The target was the ATP-cone domain of the transcriptional repressor NrdR from Thermosipho melanesiensis: VFVVKKDGKREKFDRAKILNGVMKACEKTNVTLEEIEKLVDDVVNDVQKSGNLEILTLEIGKLVMEKLKKLNGVAYVRFASVYKDFREIDQ

The starting binder was a 120-residue nanobody, numbered sequentially along its chain: EVQLAESGGGLVEPGGSLRLSCAASGRISSINFMGWGRQAPGKQRELVATIFSSGGTIYVDSVKGRFTISRDNAKNTVYLQMNSLKPEDTAVYYCNANYKDEDGSTYFSWGQGTQVTVSS

In silico complex, binder last:
Amino acid sequence: VFVVKKDGKREKFDRAKILNGVMKACEKTNVTLEEIEKLVDDVVNDVQKSGNLEILTLEIGKLVMEKLKKLNGVAYVRFASVYKDFREIDQ
Amino acid sequence: EVQLAESGGGLVEPGGSLRLSCAASGRISSINFMGWGRQAPGKQRELVATIFSSGGTIYVDSVKGRFTISRDNAKNTVYLQMNSLKPEDTAVYYCNANYKDEDGSTYFSWGQGTQVTVSS
């Protein structure tokens, strides 16, 4: 699966970038490493289940934000602010 | 590429303590976080403890209050102080690092592991 950025550039889907962003968002919260690992795996599974060969960076960010919102509101807000460079994160 | 060198594993009795170390070397622009994972026989590898460059830490619930992660930024080295060890802590412990190279690409790498055995 390839990730298509806002500028049209393509790169391989990379679990490490998702993990980095989620870990940073959960810093200094009560979210555990178990919860983080589960969330990242769920995002990976959702991307794979879609069957798409390509996915927008924004779509990945949206999937992460949806799951973080259910998990921890502080982490959700922090994730949104960290990923503003990917632009147009829906709310 | 980053190389992660773990040390400090061994055999210890229940209730005992061990301290693991891991040094990161190679072409690193910055480290986002470093930490430890473990893999017990027949189980999947799990993250155990993480320390951020800011000094913040996150743990798995089963080790909270017993394990302490710390770092020496000057040496790109992390430590895991493991106290009140239990037989269920028996596993191969792997150092990990999430870092950026000089081109800004993000990587997450594991070391080769060090065995920790908690047994009578």
């Amino acid at each position: 699966v390839f990730v298509v950025k806002k500028d049209g550039k393509r790169e391989k889907f990379d679990r490490a970038k998702i993990l980095n962003g989620v870990m940073k968002a959960c810093e200094k919260t009560n979210v555990t490493l178990e919860e983080i690992e589960k969330l990242v795996d769920d995002v990976v599974n959702d991307v794979q289940k879609s069957g798409n060969l390509e996915i927008l960076t924004l779509e990945i960010g949206k999937l992460v934000m949806e799951k973080l919102k259910k998990l921890n509101g502080v982490a959700y807000v922090r994730f949104a602010s960290v990923y503003k460079d990917f632009r147009e994160i829906d709310q | 590429e980053v190389q992660l060198a773990e040390s400090g594993g061994g055999l210890v009795e229940p209730g005992g303590s061990l301290r693991l170390s891991c040094a990161a070397s190679g072409r690193i622009s910055s480290i986002n976080f470093m930490g430890w994972g473990r893999q017990a026989p027949g189980k999947q590898r799990e993250l155990v403890a993480t320390i951020f460059s800011s000094g913040g830490t996150i743990y798995v619930d089963s080790v909270k209050g017993r394990f302490t992660i710390s770092r020496d930024n000057a040496k790109n080295t992390v430590y895991l102080q493991m106290n009140s060890l239990k037989p269920e802590d028996t596993a191969v412990y792997y150092c990990n690092a999430n870092y950026k190279d000089e081109d800004g690409s993000t990587y997450f790498s594991w070391g080769q592991g060090t065995q920790v055995t908690v047994s009578s």

The site was a largely helical surface with hydrophobic residues (Leu19, Met23, Cys26, Leu33) and acidic ones (Glu27, Glu34, Glu37). The binder's CDR1 lay against target Leu19, Asn20, Met23 and Lys24, and its CDR3 reached Ala16, Leu19 and Asn20. CDR2 extended from Met23 to Leu33, while the framework met Leu33, Glu34 and Glu37.

All structures and outcomes were computed, with no laboratory measurement. Each variant was built from and compared with the template, the best design so far.

For p.Asn32Lys/p.Phe52Leu, predicted binding was greatly weakened. Binder Asn32 in CDR1 had rested on target Asn20 and Lys24, and Phe52 in CDR2 on Met23 and Glu27. The variant could not be placed reliably. A lysine near Lys24 might have been repelled, but the two mutations could not be judged separately.

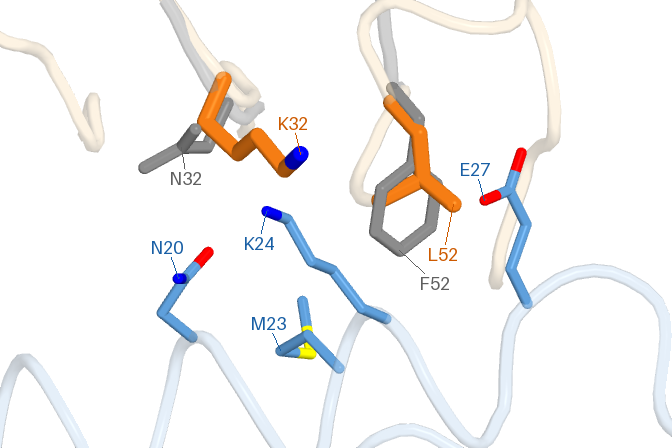
The p.Asn32Lys/p.Phe52Leu variant laid onto the template's pose near target Asn20, Met23, Lys24 and Glu27, with old side chains gray, new ones orange and target residues blue. Only one of the repeated predictions is pictured each time, with dashes for its possible hydrogen bonds; some don't hold up in repeat predictions, and the text doesn't count them.

Binding after p.Phe33Tyr/p.Tyr59Val was predicted to be reduced, and the pose became uncertain. Binder Phe33 had covered target Leu19 and Met23, while Tyr59 in CDR2 had formed a backbone-to-backbone hydrogen bond with target Leu33. That bond needs no particular side chain, so any harm from valine was probably indirect.

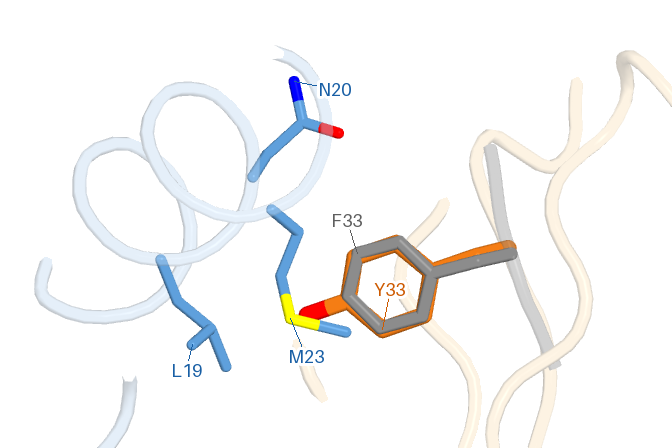
The p.Phe33Tyr mutation beside target Leu19, Asn20 and Met23.

With p.Phe33Tyr/p.Asp103Ser, predicted affinity was raised, and this variant became the template. Binder Tyr33 kept the contact with target Met23 but exchanged Leu19 for Asn20, a polar neighbour plausibly suited to its hydroxyl. Position 103 in CDR3 made no consistent contact before or after, although removing an acid might have helped near an acidic surface. Neither mutation could be credited alone.

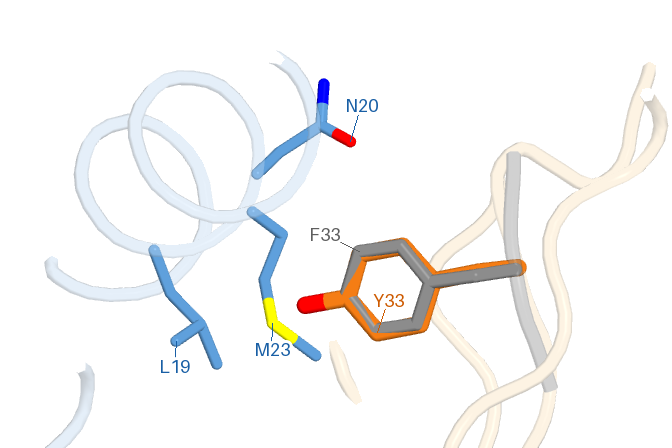
The p.Phe33Tyr mutation with target Leu19, Asn20 and Met23.

The computed verdict on p.Tyr33Asn/p.Ile58Val/p.Phe108Pro was sharply reduced binding. Binder Tyr33 had touched target Asn20 and Met23, Ile58 in CDR2 had sat against Cys26, Thr32, Leu33 and Ile36, and Phe108 in CDR3 had covered Leu19. All three side chains shrank, probably sacrificing too much nonpolar surface, and no dependable pose emerged.

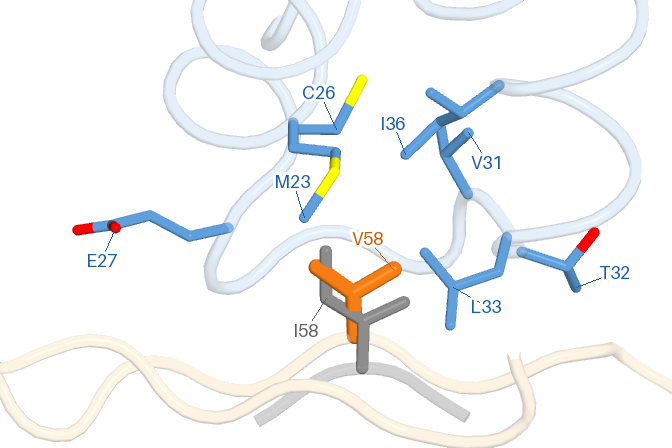
The p.Ile58Val mutation near target Cys26, Thr32, Leu33 and Ile36.

Following p.Ser29Arg/p.Ile58Leu, the modelled complex was more stable, and both mutations entered the template. Binder Leu58 retained target Cys26 and Leu33, gave up Thr32 and Ile36, and reached Met23. Leucine branches farther from the backbone than isoleucine, which may have suited this hydrophobic patch. Position 29 in CDR1 had no lasting contact as serine or arginine, though an indirect contribution remained possible.

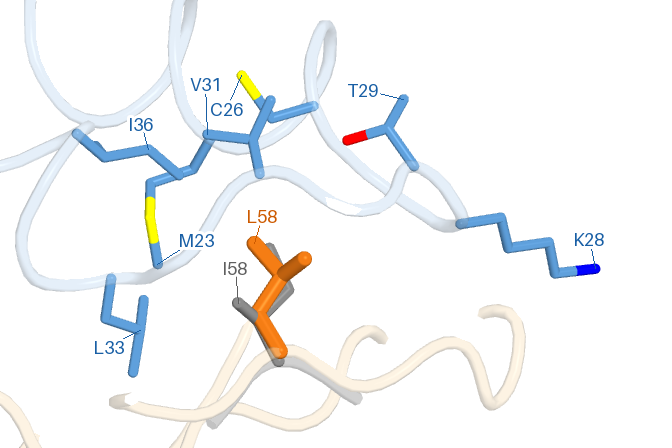
The p.Ile58Leu mutation among target Met23, Cys26, Leu33 and Ile36.

The predicted affinity of p.Tyr33Ser/p.Phe52Leu sank far below the template's. The binder lost two aromatic rings that had lain on target Met23, one also touching Asn20 and the other Glu27. With no trustworthy pose, it was unclear how the smaller replacements sat.

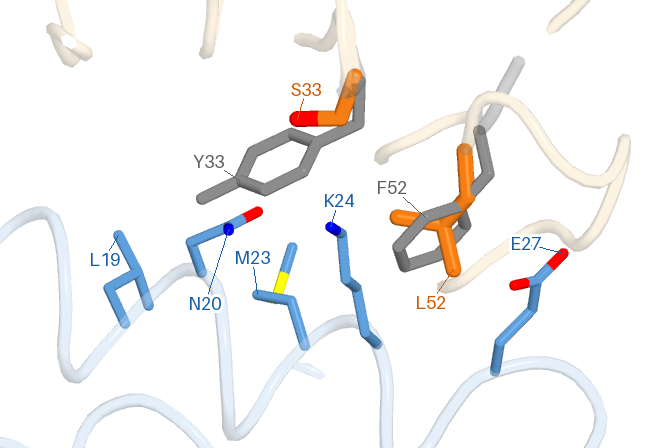
The p.Tyr33Ser/p.Phe52Leu variant laid onto the template's pose near target Asn20, Met23 and Glu27.

For p.Phe52Leu/p.Glu102Tyr, the prediction was much weaker binding. Binder Glu102 in CDR3 had made no regular contact, so suspicion fell on Phe52 and its packing against target Met23 and Glu27. The pose was unresolved, however, and an effect of tyrosine on the loop could not be excluded.

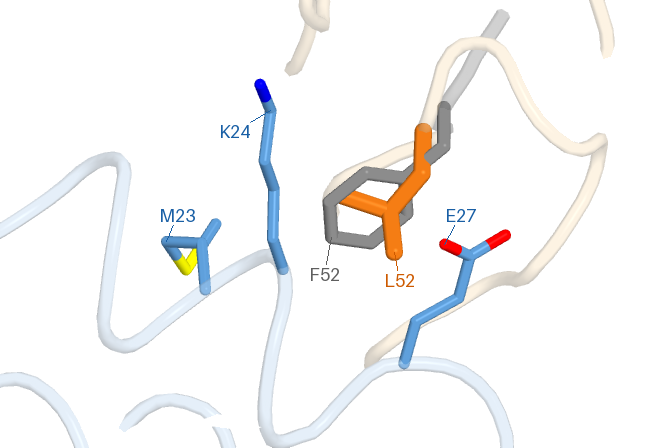
The p.Phe52Leu mutation laid onto the template's pose beside target Met23, Lys24 and Glu27.

Binding after p.Gly56Ser/p.Asn98Phe was computed to fall steeply, with no reliable placement. Binder Gly56 in CDR2 had grazed target Glu27 and Lys28, and Asn98 in CDR3 had rested against Asn20. Serine may have strained a turn that favored glycine, or phenylalanine may have crowded a polar spot.

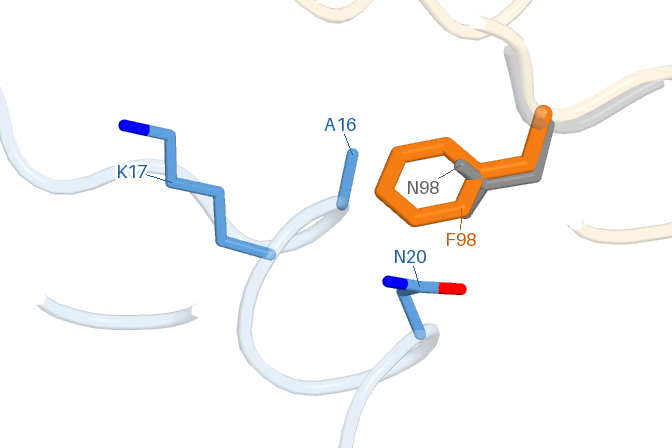
The p.Asn98Phe mutation laid onto the template's pose near target Ala16, Lys17 and Asn20.

With p.Tyr33Phe/p.Leu58Val/p.Ser105Pro, expected affinity was greatly lowered and the pose was indeterminate. Binder Tyr33, which had met target Asn20 and Met23, lost only its hydroxyl. Valine may have been too short to span Met23, Cys26 and Leu33 as Leu58 had, and proline may have distorted CDR3, although Ser105 had made no steady contact.

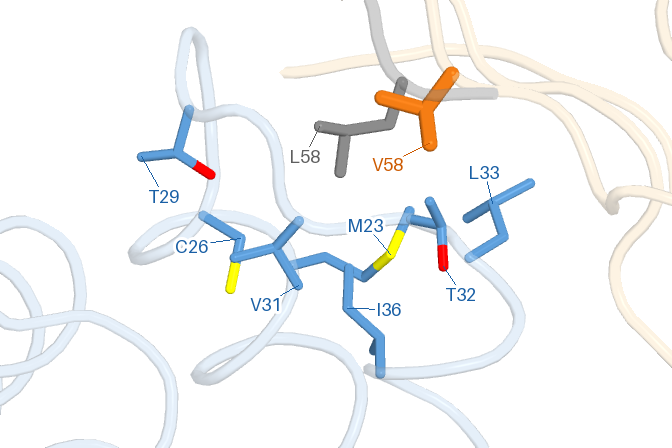
The p.Leu58Val mutation near target Met23, Cys26 and Leu33.

The computed verdict on p.Tyr33Phe/p.Tyr59Phe/p.Ser105Tyr was essentially unchanged binding, so the template was kept. Binder Phe33 shifted from target Asn20 back to Leu19 while holding Met23. Phe59 preserved the backbone bond to target Leu33, and position 105 still found no steady partner. The hydroxyls at binder positions 33 and 59 therefore appeared dispensable.

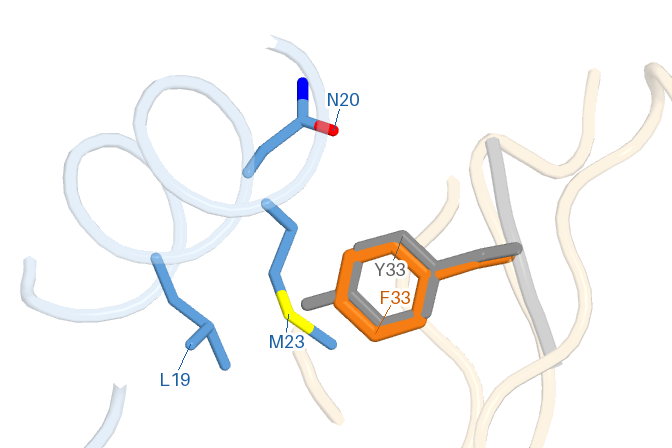
The p.Tyr33Phe mutation beside target Leu19, Asn20 and Met23.

Following p.Tyr33Phe/p.Leu58Ile, the modelled complex was less stable. Binder Phe33 again lay on target Leu19 and Met23, while Ile58 lost Met23 and regained Thr32. Because the preceding variant had tolerated Phe33, isoleucine was the likelier cause, which suggested that reaching Met23 from position 58 was useful.

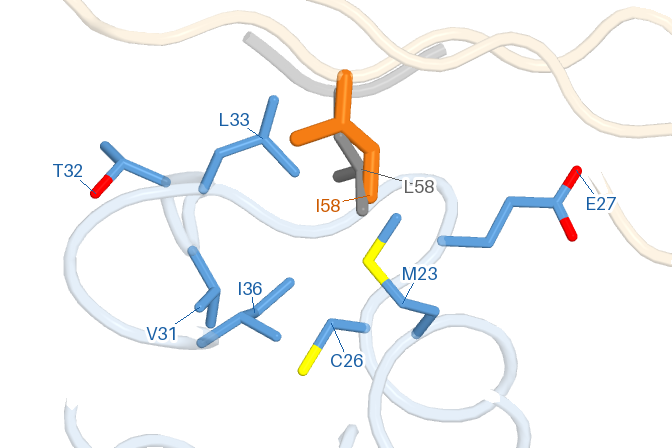
The p.Leu58Ile mutation among target Met23, Cys26, Thr32 and Leu33.

The predicted affinity of p.Tyr33Ser/p.Phe52Leu/p.Tyr107Arg rose above the template's, and all three mutations were carried forward. Binder Ser33 only brushed target Met23, while Leu52 kept the contacts with Met23 and Glu27. Arg107 in CDR3 lightly touched Ala16, where tyrosine had made no steady contact. Elsewhere, binder Leu58 gained target Ile36 and Thr106 gained Ala16, whereas Asn32 lost Lys24 and Asn98 stopped packing on Asn20.

The first two mutations had fared very poorly on this same template without p.Tyr107Arg, so arginine made the difference in this background. Its own faint contact did not explain the effect, though a small resettling of CDR3 might have.

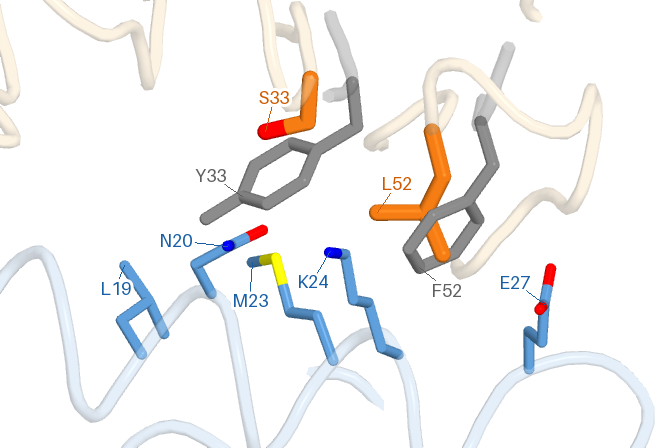
The p.Tyr33Ser and p.Phe52Leu mutations near target Asn20, Met23 and Glu27.

For p.Leu58Met/p.Tyr59Arg, predicted binding was weakened. Binder Met58 kept target Met23, Cys26, Leu33 and Ile36 and added Glu27. Arg59, however, only skimmed Thr32 and Leu33, and the backbone hydrogen bond disappeared. Its loss may have outweighed the broader packing, although methionine's flexibility could also have carried a cost.

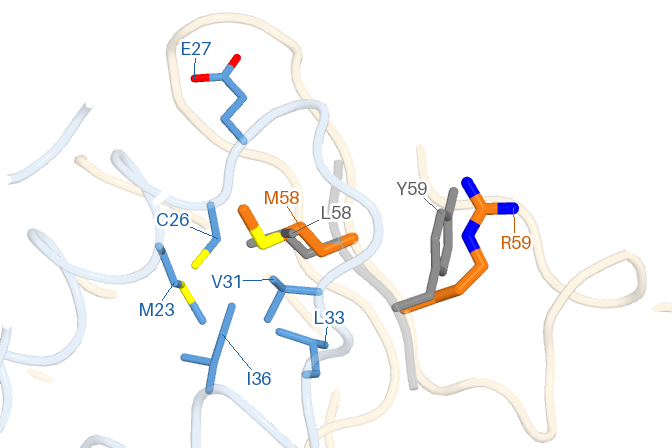
The p.Leu58Met/p.Tyr59Arg mutations near target Met23, Cys26, Glu27, Leu33 and Ile36.

Binding after p.Ser33Thr/p.Leu52Arg/p.Leu58Tyr was predicted to be severely reduced, and no credible pose was found. All three binder positions had bordered target Met23, Ser33 only lightly. Arginine might have paired with Glu27, but it also brought charge to a nonpolar contact, and tyrosine may have been too bulky for the space by Cys26, Leu33 and Ile36.

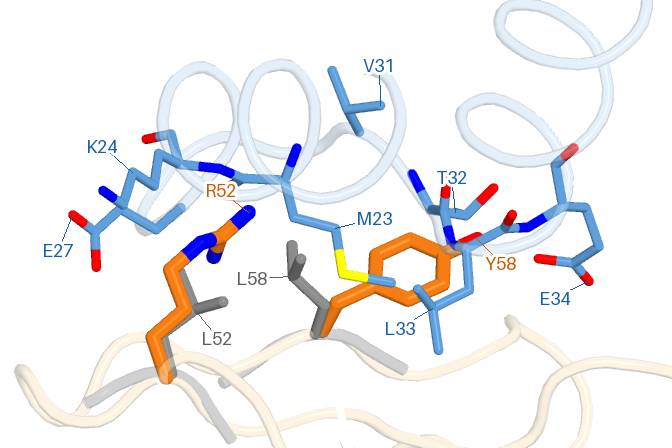
The p.Leu52Arg and p.Leu58Tyr mutations laid onto the template's pose near target Met23, Glu27 and Leu33.

With p.Leu52Met/p.Leu58Pro, computed affinity was lowered drastically and the placement was uncertain. Methionine was a conservative replacement for binder Leu52 against target Met23 and Glu27. Proline seemed more disruptive, since it removed leucine's reach into the hydrophobic patch and constrained the backbone next to Tyr59.

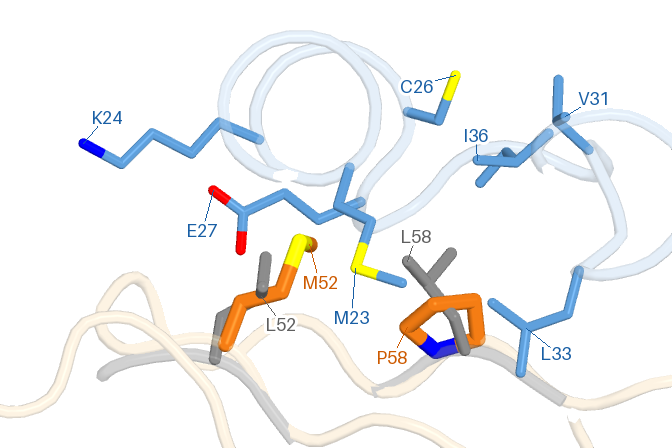
The p.Leu52Met/p.Leu58Pro variant laid onto the template's pose near target Met23, Cys26, Glu27 and Leu33.

The computed verdict on p.Leu58Ile/p.Asn98Asp/p.Ser103Asp was greatly reduced binding, without a dependable pose. Binder Leu58 had spanned target Met23, Cys26, Leu33 and Ile36, and Asn98 had hydrogen-bonded to the backbone of Ala16. Aspartate lacks asparagine's amide donor and may have broken that bond. Ser103 had no steady partner, but the added negative charge and the return to isoleucine could also have contributed.

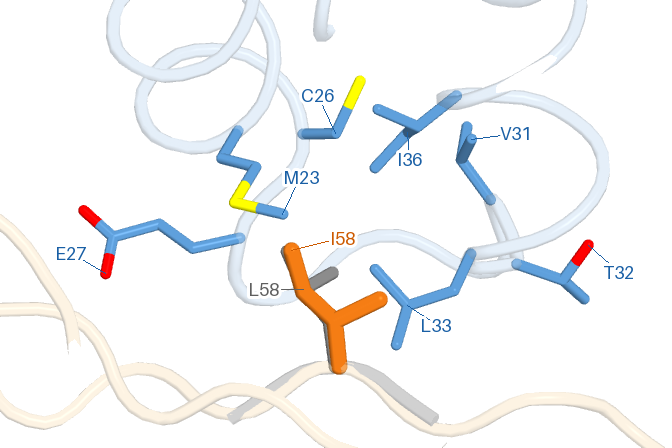
The p.Leu58Ile mutation laid onto the template's pose among target Met23, Cys26, Leu33 and Ile36.

The best design overall carried p.Ser29Arg/p.Phe33Ser/p.Phe52Leu/p.Ile58Leu/p.Asp103Ser/p.Tyr107Arg. Its predicted binding was far better than the starting nanobody's, although its interface was modelled with only moderate confidence.

Its sequence was: EVQLAESGGGLVEPGGSLRLSCAASGRIRSINSMGWGRQAPGKQRELVATILSSGGTLYVDSVKGRFTISRDNAKNTVYLQMNSLKPEDTAVYYCNANYKDESGSTRFSWGQGTQVTVSS

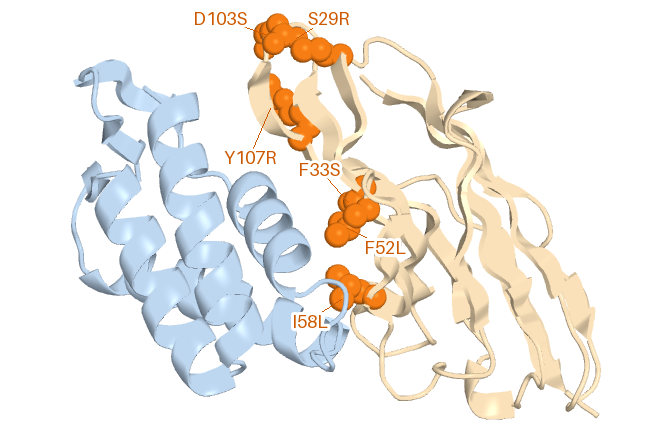
The whole final complex, with the target pale blue, the binder pale orange and side chains that differ from the start as orange spheres.

The predictions favored a hydrophobic centre, with binder Thr50 and Leu52 on target Met23 and Leu58 spanning Met23, Cys26, Leu33 and Ile36. Binder Leu47 on target Leu33 and Phe108 on Leu19 extended this packing. Hydrogen bonds surrounded it, from binder Ser54 to target Glu27, from Asn98 to the Ala16 backbone, and through backbone links of Tyr59 to Leu33, Asp61 to Glu34 and Leu47 to Glu37. Several of these positions were never varied.

The preferred side chains appeared to be leucine at binder position 58, an aromatic residue at 59 and asparagine at 98. Ser33 and Leu52 were favored only in company with Arg107, and otherwise aromatic rings fared better there. The predictions argued against valine, isoleucine, proline or tyrosine at 58, valine or arginine at 59, and phenylalanine or aspartate at 98, though each was tried only alongside other mutations. Every gain also made the binder's net charge more positive, a possible advantage on this partly acidic surface that the contacts did not establish.